The target was an N4 Gp49/Sf6 Gp66 family protein from Paracoccus: MTAQTMQNTVTAPAIEANILSQEFINPPSVPHMTLCVLRLRNGFAVIGEAAPADLANFDADYGRQLARADAIRKIWPFEGYLLRETLSQSGAEG

The starting antibody Fv, numbered sequentially along each chain, was: VH: EVQLQQPGPVLVKPGPSVKISCKASGFTFTSYNMHWVKQSHGKSLEWIGLVNPKSGKTYYNQQFKGKATLTVDTSSSTAYMDLNSLTSEDSAVYYCTRAPLEDLALDVWGTGTTVTVSS VL: QIVLTQSPALMAASPGEKVTITCSVSSSVYSWLIHWYQQKSETSPKPWIYGASNLASGVPVRFSGSGSGTSYSLTISSMEAEDAATYYCQQSLSLPLTFGGGTKLEIK

Computed backbone of the complex, before any changes:
């Protein structure tokens, strides 16, 4: 644990710094659905997904943005839990 | 502090073009998509398009293709929208706004530029 | 494109009343891509609720948002005079981005 992880809030820059790799997949059977796999530096992984409501308006680059954003928003509650656990072990709750 | 500064009201004649600036400060300009939104008097908000300031890629609402041209100047952290062939239908308030990648909400809005096209 | 239909278009509420504004969406949208904005006369829209239910910074806790799929709402548990404004819902799932027509909320 570094001094940076002793803060009492989760931040967007900290989440970005923890992302080791990203991968985008558009399955051939649903080519306008975009999947994003984010692997974190601790080995944990999340998957985000998005498909447009209107197939005629699919844009591959925007689809990648959506899928990545979906993956990132799934990281937030895990980081929040980890922070709460870390603070409880450092004596705030015993 | 995060800001998007736009010029004050402009009065223009039909026919020529107008270019509206949107000067960003307080954040890393190339890390956010820059969007433009039209609000006609007393009416709903219409999305015009966006520009990715890092790549320069643009996306337009089909209704504004040929009407609006979106550009950026990363050295001055400024986004631009050029409206051509002005008619009275172009009279509106125009906003620039940005979207963070994490939730894609339009989280900071410019001060707005009222364009009045008069005969 | 995705059409958002707000109801009512115009309403008034007395101080202390519960207010509910609805947003009906023509196609199902992931709730985290539905957003609400408050706009007062002569000012820019302000982010108000993002991802259907998360209050933007500085928004009073009397505001809440909910919904999923094609039906979303913004609720004020107890109307205050400062809440008089126009509220817009917006979707970010599909380009073009689209907004609801707005709900003008007035204080009685």
């Amino acid at each position: 644990m570094t001094a940076q992880t002793m803060q009492n809030t989760v931040t967007a820059p900290a989440i970005e710094a923890n992302i080791l790799s990203q991968e985008f997949i558009n399955p051939p059977s649903v080519p306008h659905m975009t999947l994003c796999v984010l692997r974190l530096r601790n080995g944990f992984a999340v998957i985000g997904e998005a498909a447009p409501a209107d197939l005629a308006n699919f844009d591959a680059d925007y689809g990648r943005q959506l899928a990545r954003a979906d993956a990132i928003r799934k990281i937030w509650p895990f980081e929040g839990y980890l922070l709460r656990e870390t603070l409880s072990q450092s004596g705030a709750e015993g | 502090e995060v800001q998007l500064q736009q010029p004050g009201p402009v009065l223009v004649k039909p026919g020529p073009s107008v270019k509206i600036s949107c000067k960003a400060s307080g954040f890393t300009f190339t890390s956010y998509n820059m969007h433009w939104v039209k609000q006609s008097h007393g009416k709903s908000l219409e999305w015009i398009g966006l520009v990715n300031p890092k790549s320069g890629k643009t996306y337009y609402n089909q209704q504004f293709k040929g009407k609006a041209t979106l550009t950026v100047d990363t050295s001055s952290s400024t986004a631009y929208m050029d409206l051509n062939s002005l008619t009275s239908e172009d009279s509106a308030v125009y906003y620039c706004t940005r979207a963070p990648l994490e939730d894609l909400a339009l989280d900071v809005w410019g001060t707005g530029t009222t364009v009045t096209v008069s005969s | 494109q995705i059409v958002l239909t707000q109801s009512p278009a115009l309403m008034a509420a007395s101080p202390g009343e519960k207010v509910t504004i609805t947003c009906s969406v023509s196609s199902s949208v992931y709730s985290w891509l539905i957003h609400w904005y408050q706009q007062k006369s002569e000012t820019s829209p302000k982010p108000w609720i993002y991802g259907a239910s998360n209050l933007a910074s500085g928004v009073p806790v009397r505001f809440s948002g909910s919904g999923s799929g094609t039906s979303y709402s913004l609720t004020i548990s107890s109307m205050e005079a400062e809440d008089a404004a126009t509220y817009y819902c917006q979707q970010s799932l599909s380009l073009p981005l689209t907004f609801g027509g707005g709900t003008k909320l007035e204080i009685k």

All structures and outcomes described here were predicted by computation, and none came from an assay.

The first design carried light V29I/N54D/L93H. Light Val29 and Asn54 had no steady target contact, while Leu93, in CDR-L3, packed on target Pro52 and Ala53. The design ranked higher and became the parent. His93 still packed on Ala53 and added a hydrogen bond to the target Ala51 backbone, suggesting that this loop suited a ring with a polar group. Ile29 grazed Ala53 and light Asp54 made no steady contact, but no edit was tested alone.

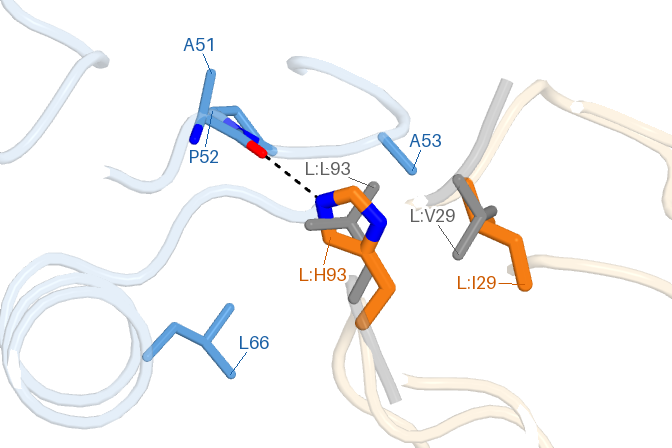
Light L93H/V29I near target Ala51, Pro52 and Ala53, with old side chains gray, new ones orange and target residues blue. Throughout, dashed lines are the polar contacts of just the one model drawn; a bond that most other predictions lack is treated as absent in the text.

Heavy L101G/L104M and light L95G altered the leucines facing a target helix: Leu101 brushed Ala69, Leu104 packed on Leu66 and Ala69, and Leu95 on Tyr62. The calculation strongly disfavored this design. No reliable binding mode emerged, perhaps because the glycines removed hydrophobic surface and loosened both CDR3 loops.

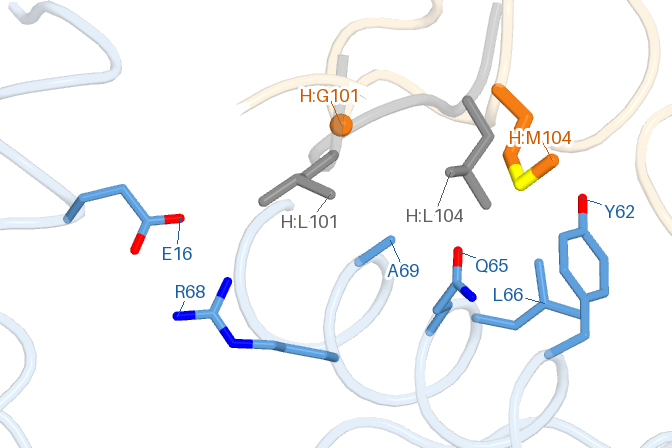
Heavy L104M/L101G, overlaid on the parent's pose, near target Tyr62, Leu66 and Ala69.

Heavy N33D came with light L33V/H93L. Heavy Asn33 had hydrogen-bonded to target Gln65, light Leu33 had packed on Leu66, and His93 had held Ala51 and Ala53. The design ranked much lower. Asp33 kept the Gln65 bond, but the shorter Val33 scarcely reached Leu66 and Leu93 could not bond to Ala51, making the light edits the likelier causes.

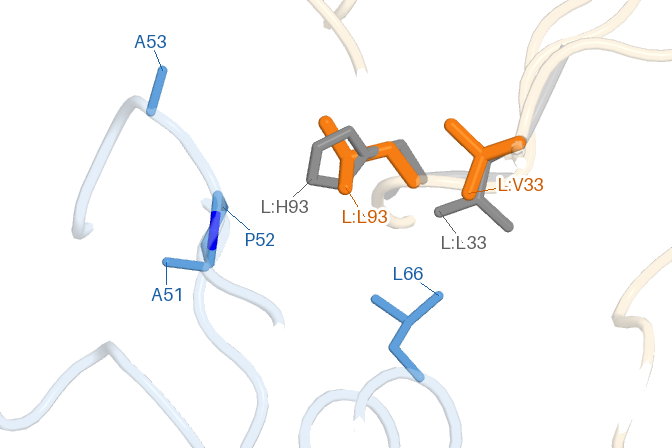
Light H93L/L33V beside target Ala51, Ala53 and Leu66.

Heavy L104K and light Y30N/S92E replaced the leucine on target Leu66 and Ala69, the CDR-L1 tyrosine that packed on Ala50 and bonded to the Ala51 backbone, and the serine whose backbone bonded to Tyr62. The predicted effect was strongly negative. The complex could not be modelled with confidence, and placing charges against a largely hydrophobic patch may have been costly.

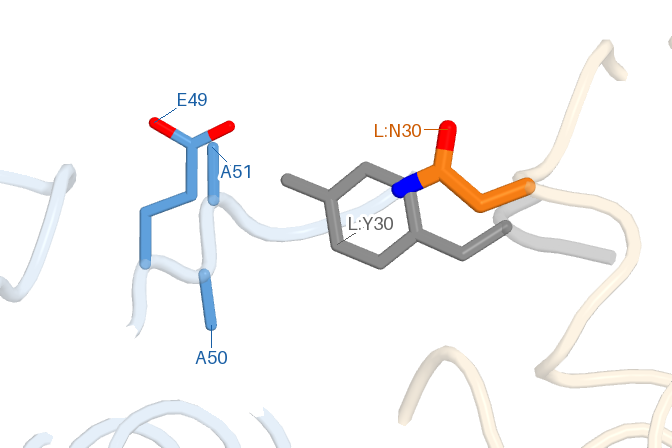
Light Y30N, overlaid on the parent's pose, near target Glu49, Ala50 and Ala51.

The next design combined heavy Y59S with light Y30T/S94I. Heavy Tyr59, in CDR-H2, lay against target Asp59 and Asp61, light Tyr30 held Ala50 and Ala51, and Ser94 skimmed Ala53, Asp54 and Asn57. It underperformed in silico. Ser59 bonded to Asp59 and Ile94 packed on Pro52, Ala53 and Asn57, but Thr30 lost contact and light His93 released Ala51 and Ala53. The added packing apparently did not replace those loop anchors.

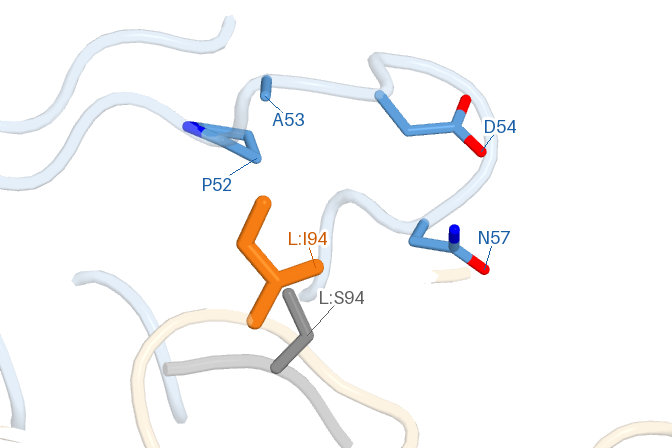
Light S94I beside target Pro52, Ala53 and Asn57.

Heavy Y59K and light S28A/Y30L changed the same two tyrosines, along with a serine that grazed target Ala53. The edits were predicted to impair binding. Lys59 formed salt bridges with target Asp59 and Asp61, yet neither Ala28 nor Leu30 held a contact. Exposed salt bridges often contribute little, and these may not have offset the loss of light Tyr30.

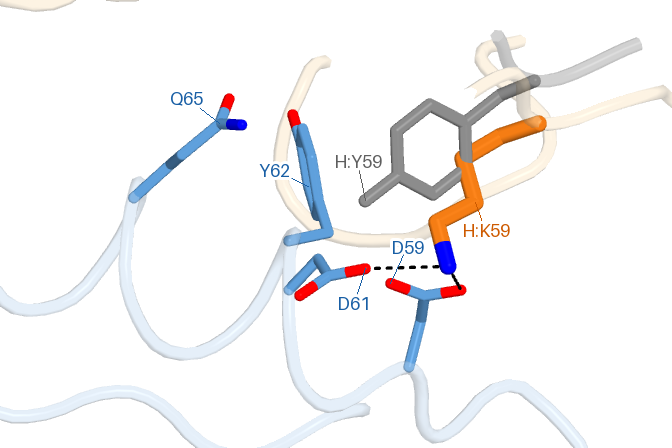
Heavy Y59K beside target Asp59 and Asp61.

In heavy L101Y/E102L with light H93L, the outgoing residues were Leu101, marginally on target Ala69, Glu102, packed on Ile72, and His93, on Ala51 and Ala53. This design fell far below the parent in rank. Tyr101 remained peripheral, Leu102 kept Ile72 and Leu93 kept Ala53. However, both light 93 and light Tyr30 lost their bonds to the Ala51 backbone, the tyrosine turning to Glu49, which suggested that those bonds mattered.

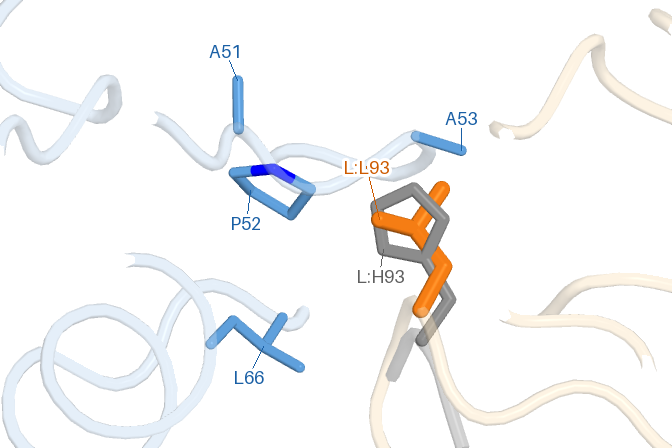
Light H93L beside target Ala51, Pro52 and Ala53.

Heavy Y59H and light Y30F/S94G revisited the tyrosine on target Asp59 and Asp61, the tyrosine on Ala50 and Ala51, and the serine skirting Ala53. The calculation disfavored the combination. His59 bonded to Asp61, Gly94 only brushed Tyr62, and Phe30 packed on Glu49. Lacking a hydroxyl, Phe30 made no bond to Ala51, so a ring alone was probably insufficient.

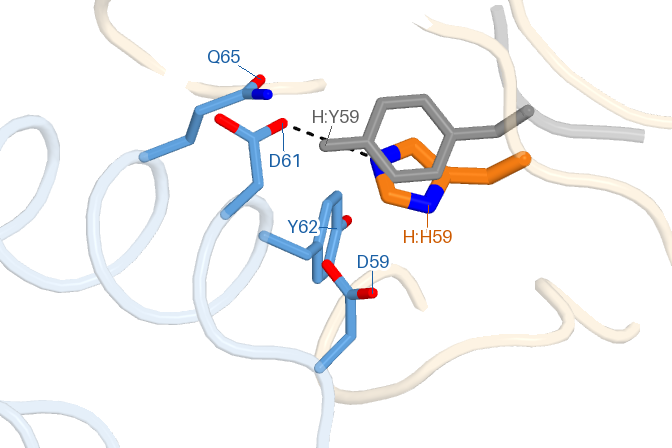
Heavy Y59H beside target Asp59 and Asp61.

Heavy N52D/L104F was paired with light L97W. Heavy Asn52 had no steady contact, Leu104 packed on target Leu66 and Ala69, and light Leu97 just reached Tyr62. The design outperformed the parent in silico, and its edits were carried forward. Phe104 spread across Tyr62, Gln65, Leu66 and Ala69, while Trp97 both packed on and hydrogen-bonded to Tyr62; Asp52 stayed clear of the target. The larger rings probably filled the space along the helix better, although their contributions were not separated. Heavy Asn33 lost its Gln65 bond and heavy Glu102 its Ile72 packing, so neither appeared essential.

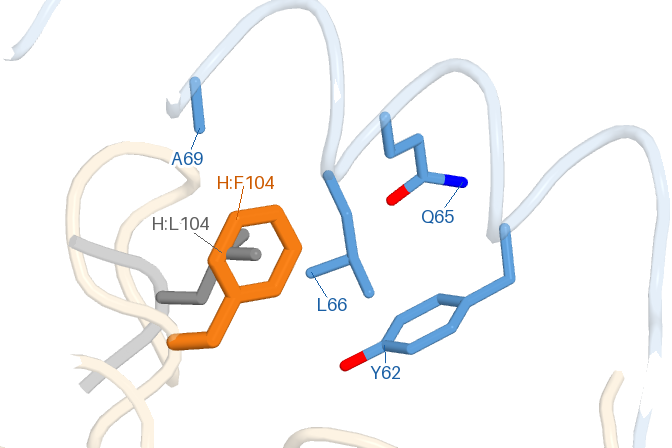
Heavy L104F against target Tyr62, Gln65, Leu66 and Ala69.

On this new parent, heavy L101A/F104R and light I29F replaced the phenylalanine spanning the helix and two residues at the margins, Leu101 by target Gln65 and Ala69 and Ile29 by Ala53. Binding was predicted to be severely impaired. No dependable pose was found; like lysine earlier, arginine at heavy 104 probably suited the hydrophobic patch poorly.

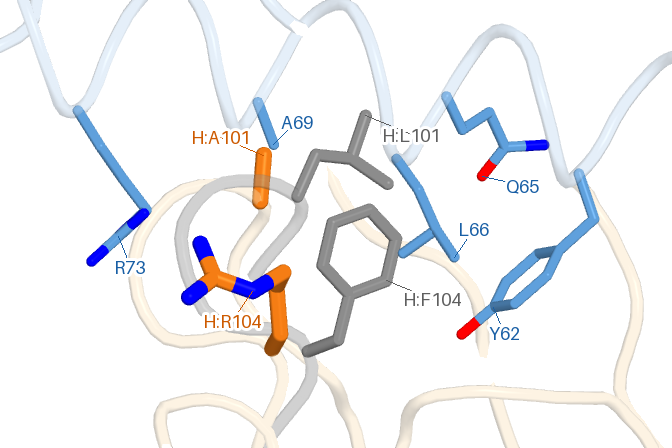
Heavy F104R/L101A, overlaid on the parent's pose, near target Tyr62, Leu66 and Ala69.

Heavy F104Y added a hydroxyl to the ring on the helix, while light S28Y/S94R enlarged two serines, the first grazing target Ala53 and the second now bonded to its backbone. The design ranked far lower. Its placement was uncertain, so contacts offered no explanation, though two bulky residues could have crowded Ala53.

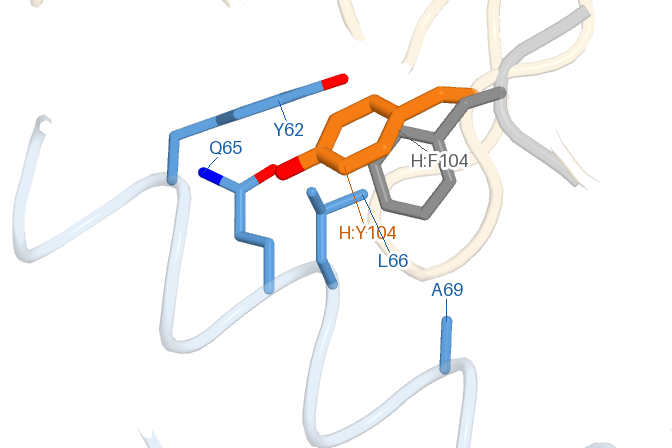
Heavy F104Y, overlaid on the parent's pose, near target Tyr62, Gln65, Leu66 and Ala69.

Heavy F104L restored leucine at the helix, and light S94P/L95F changed the residues bonded to target Ala53 and packed on Tyr62. A large negative effect was predicted, with no credible pose. Because earlier parents had tolerated Leu104, suspicion fell more on CDR-L3, where proline would remove a hydrogen-bonding side chain and constrain the backbone.

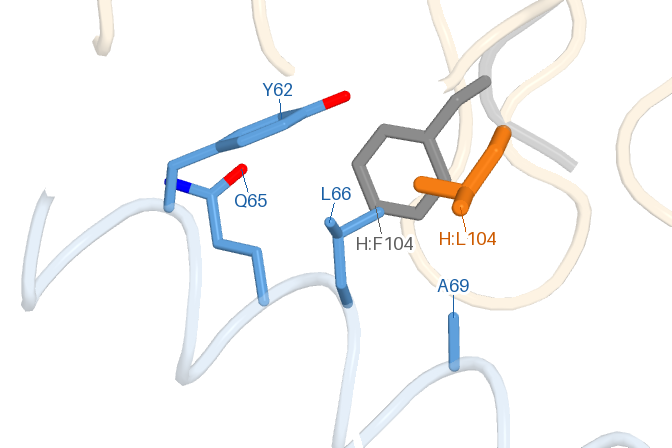
Heavy F104L near target Tyr62, Gln65, Leu66 and Ala69.

Heavy N33F and light Y30F/L95Q edited an asparagine now only brushing target Gln65, the tyrosine on Ala50 and Ala51, and the leucine on Tyr62. The design underperformed badly in silico and gave no trustworthy complex. Removing the Tyr30 hydroxyl while making light 95 polar may have weakened the hold on both loop and helix.

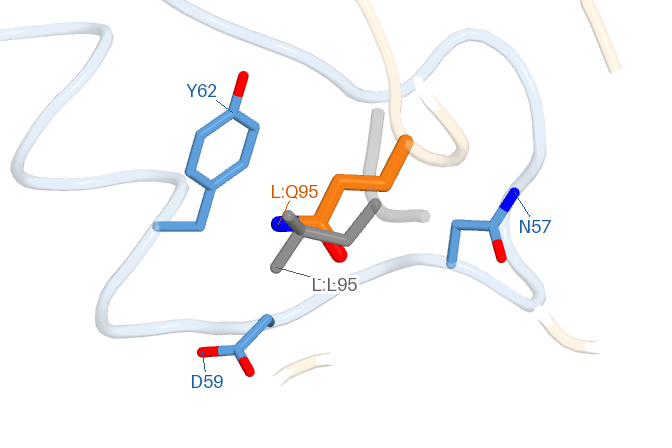
Light L95Q near target Asn57, Asp59 and Tyr62.

Light Y30L/H93K/S94G replaced the side chains bonded to the target backbone, Tyr30 and His93 at Ala51 and Ser94 at Ala53. These edits were heavily disfavored by the calculation. All the new residues made only glancing contacts. Gains elsewhere, including a salt bridge from heavy Lys57 to target Asp59, apparently could not compensate for releasing the loop.

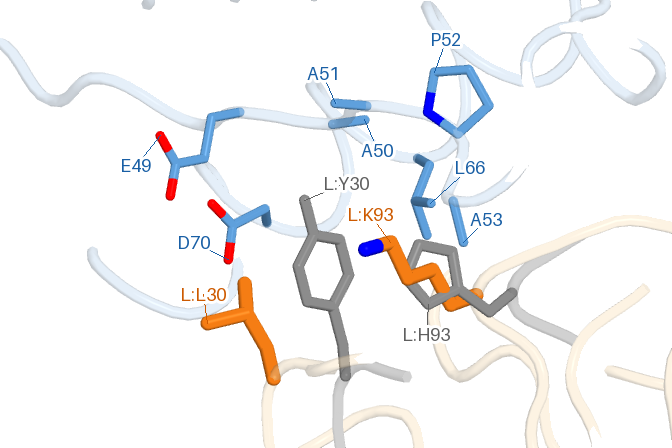
Light H93K/Y30L near target Ala50, Ala51, Pro52 and Ala53.

Heavy L101K/F104Y and light L95R changed the marginal leucine by target Gln65 and Ala69, the ring on the helix, and the leucine on Tyr62. The predicted effect was neutral, and the parent was retained. Lys101 made no steady contact, while Tyr104 kept Tyr62, Leu66 and Ala69, suggesting that the earlier design with F104Y had suffered mainly from its light edits. Arg95 packed on Tyr62 and formed a salt bridge with target Asp59, but heavy Tyr59 lost that aspartate and light Ser94 its Ala53 bond, plausibly an even exchange.

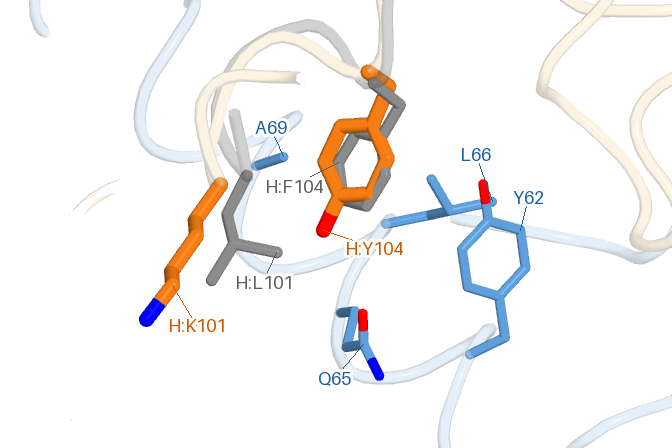
Heavy F104Y/L101K near target Tyr62, Leu66 and Ala69.

Heavy Y59R and light S27T/S92F replaced the tyrosine that packed on and bonded to target Asp59, a serine grazing Ala53, and the serine whose backbone bonded to Tyr62. The design ranked much lower, and its pose was unresolved. As with glutamate earlier, a larger side chain at light 92 may not have fitted.

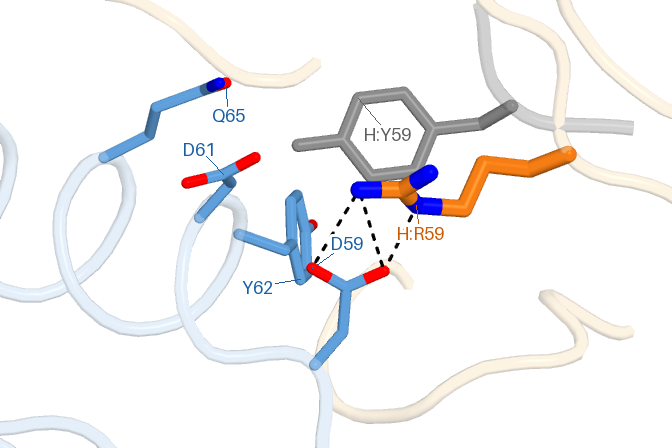
Heavy Y59R, overlaid on the parent's pose, near target Asp59 and Asp61.

The best design overall carried heavy N52D/L104F and light V29I/N54D/L93H/L97W. It ranked far higher than the starting antibody, with a moderately confident predicted interface.

Its sequence was: VH: EVQLQQPGPVLVKPGPSVKISCKASGFTFTSYNMHWVKQSHGKSLEWIGLVDPKSGKTYYNQQFKGKATLTVDTSSSTAYMDLNSLTSEDSAVYYCTRAPLEDFALDVWGTGTTVTVSS VL: QIVLTQSPALMAASPGEKVTITCSVSSSIYSWLIHWYQQKSETSPKPWIYGASDLASGVPVRFSGSGSGTSYSLTISSMEAEDAATYYCQQSHSLPWTFGGGTKLEIK

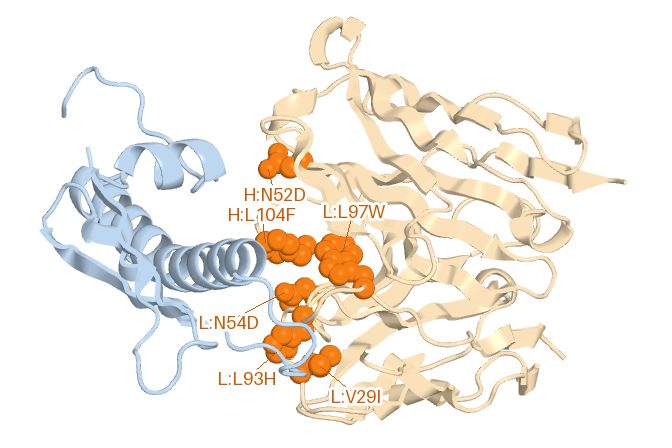
The final complex, with the target pale blue, the binder pale orange and side chains differing from the start as orange spheres.

The predictions favored a binder that gripped both the target's helix and the neighboring loop. On the helix, they favored an aromatic ring at heavy 104 over Tyr62, Leu66 and Ala69, with light Trp97 and Leu95 on Tyr62 and light Leu33 on Leu66. Light Trp32, on Ala69, Asp70 and Arg73, and heavy Lys57, paired with Asp61, also contributed contacts but were never edited. At the loop, the preference was for side chains able to hydrogen-bond to the target backbone: light Tyr30 and His93 at Ala51, and Ser94 at Ala53. Designs were disfavored when they replaced light Tyr30 or His93, put a charge at heavy 104, enlarged light Ser92 or exchanged heavy Tyr59, and new salt bridges to the target's aspartates brought no net predicted gain. Because edits always came in groups, these preferences remained inferences about individual positions.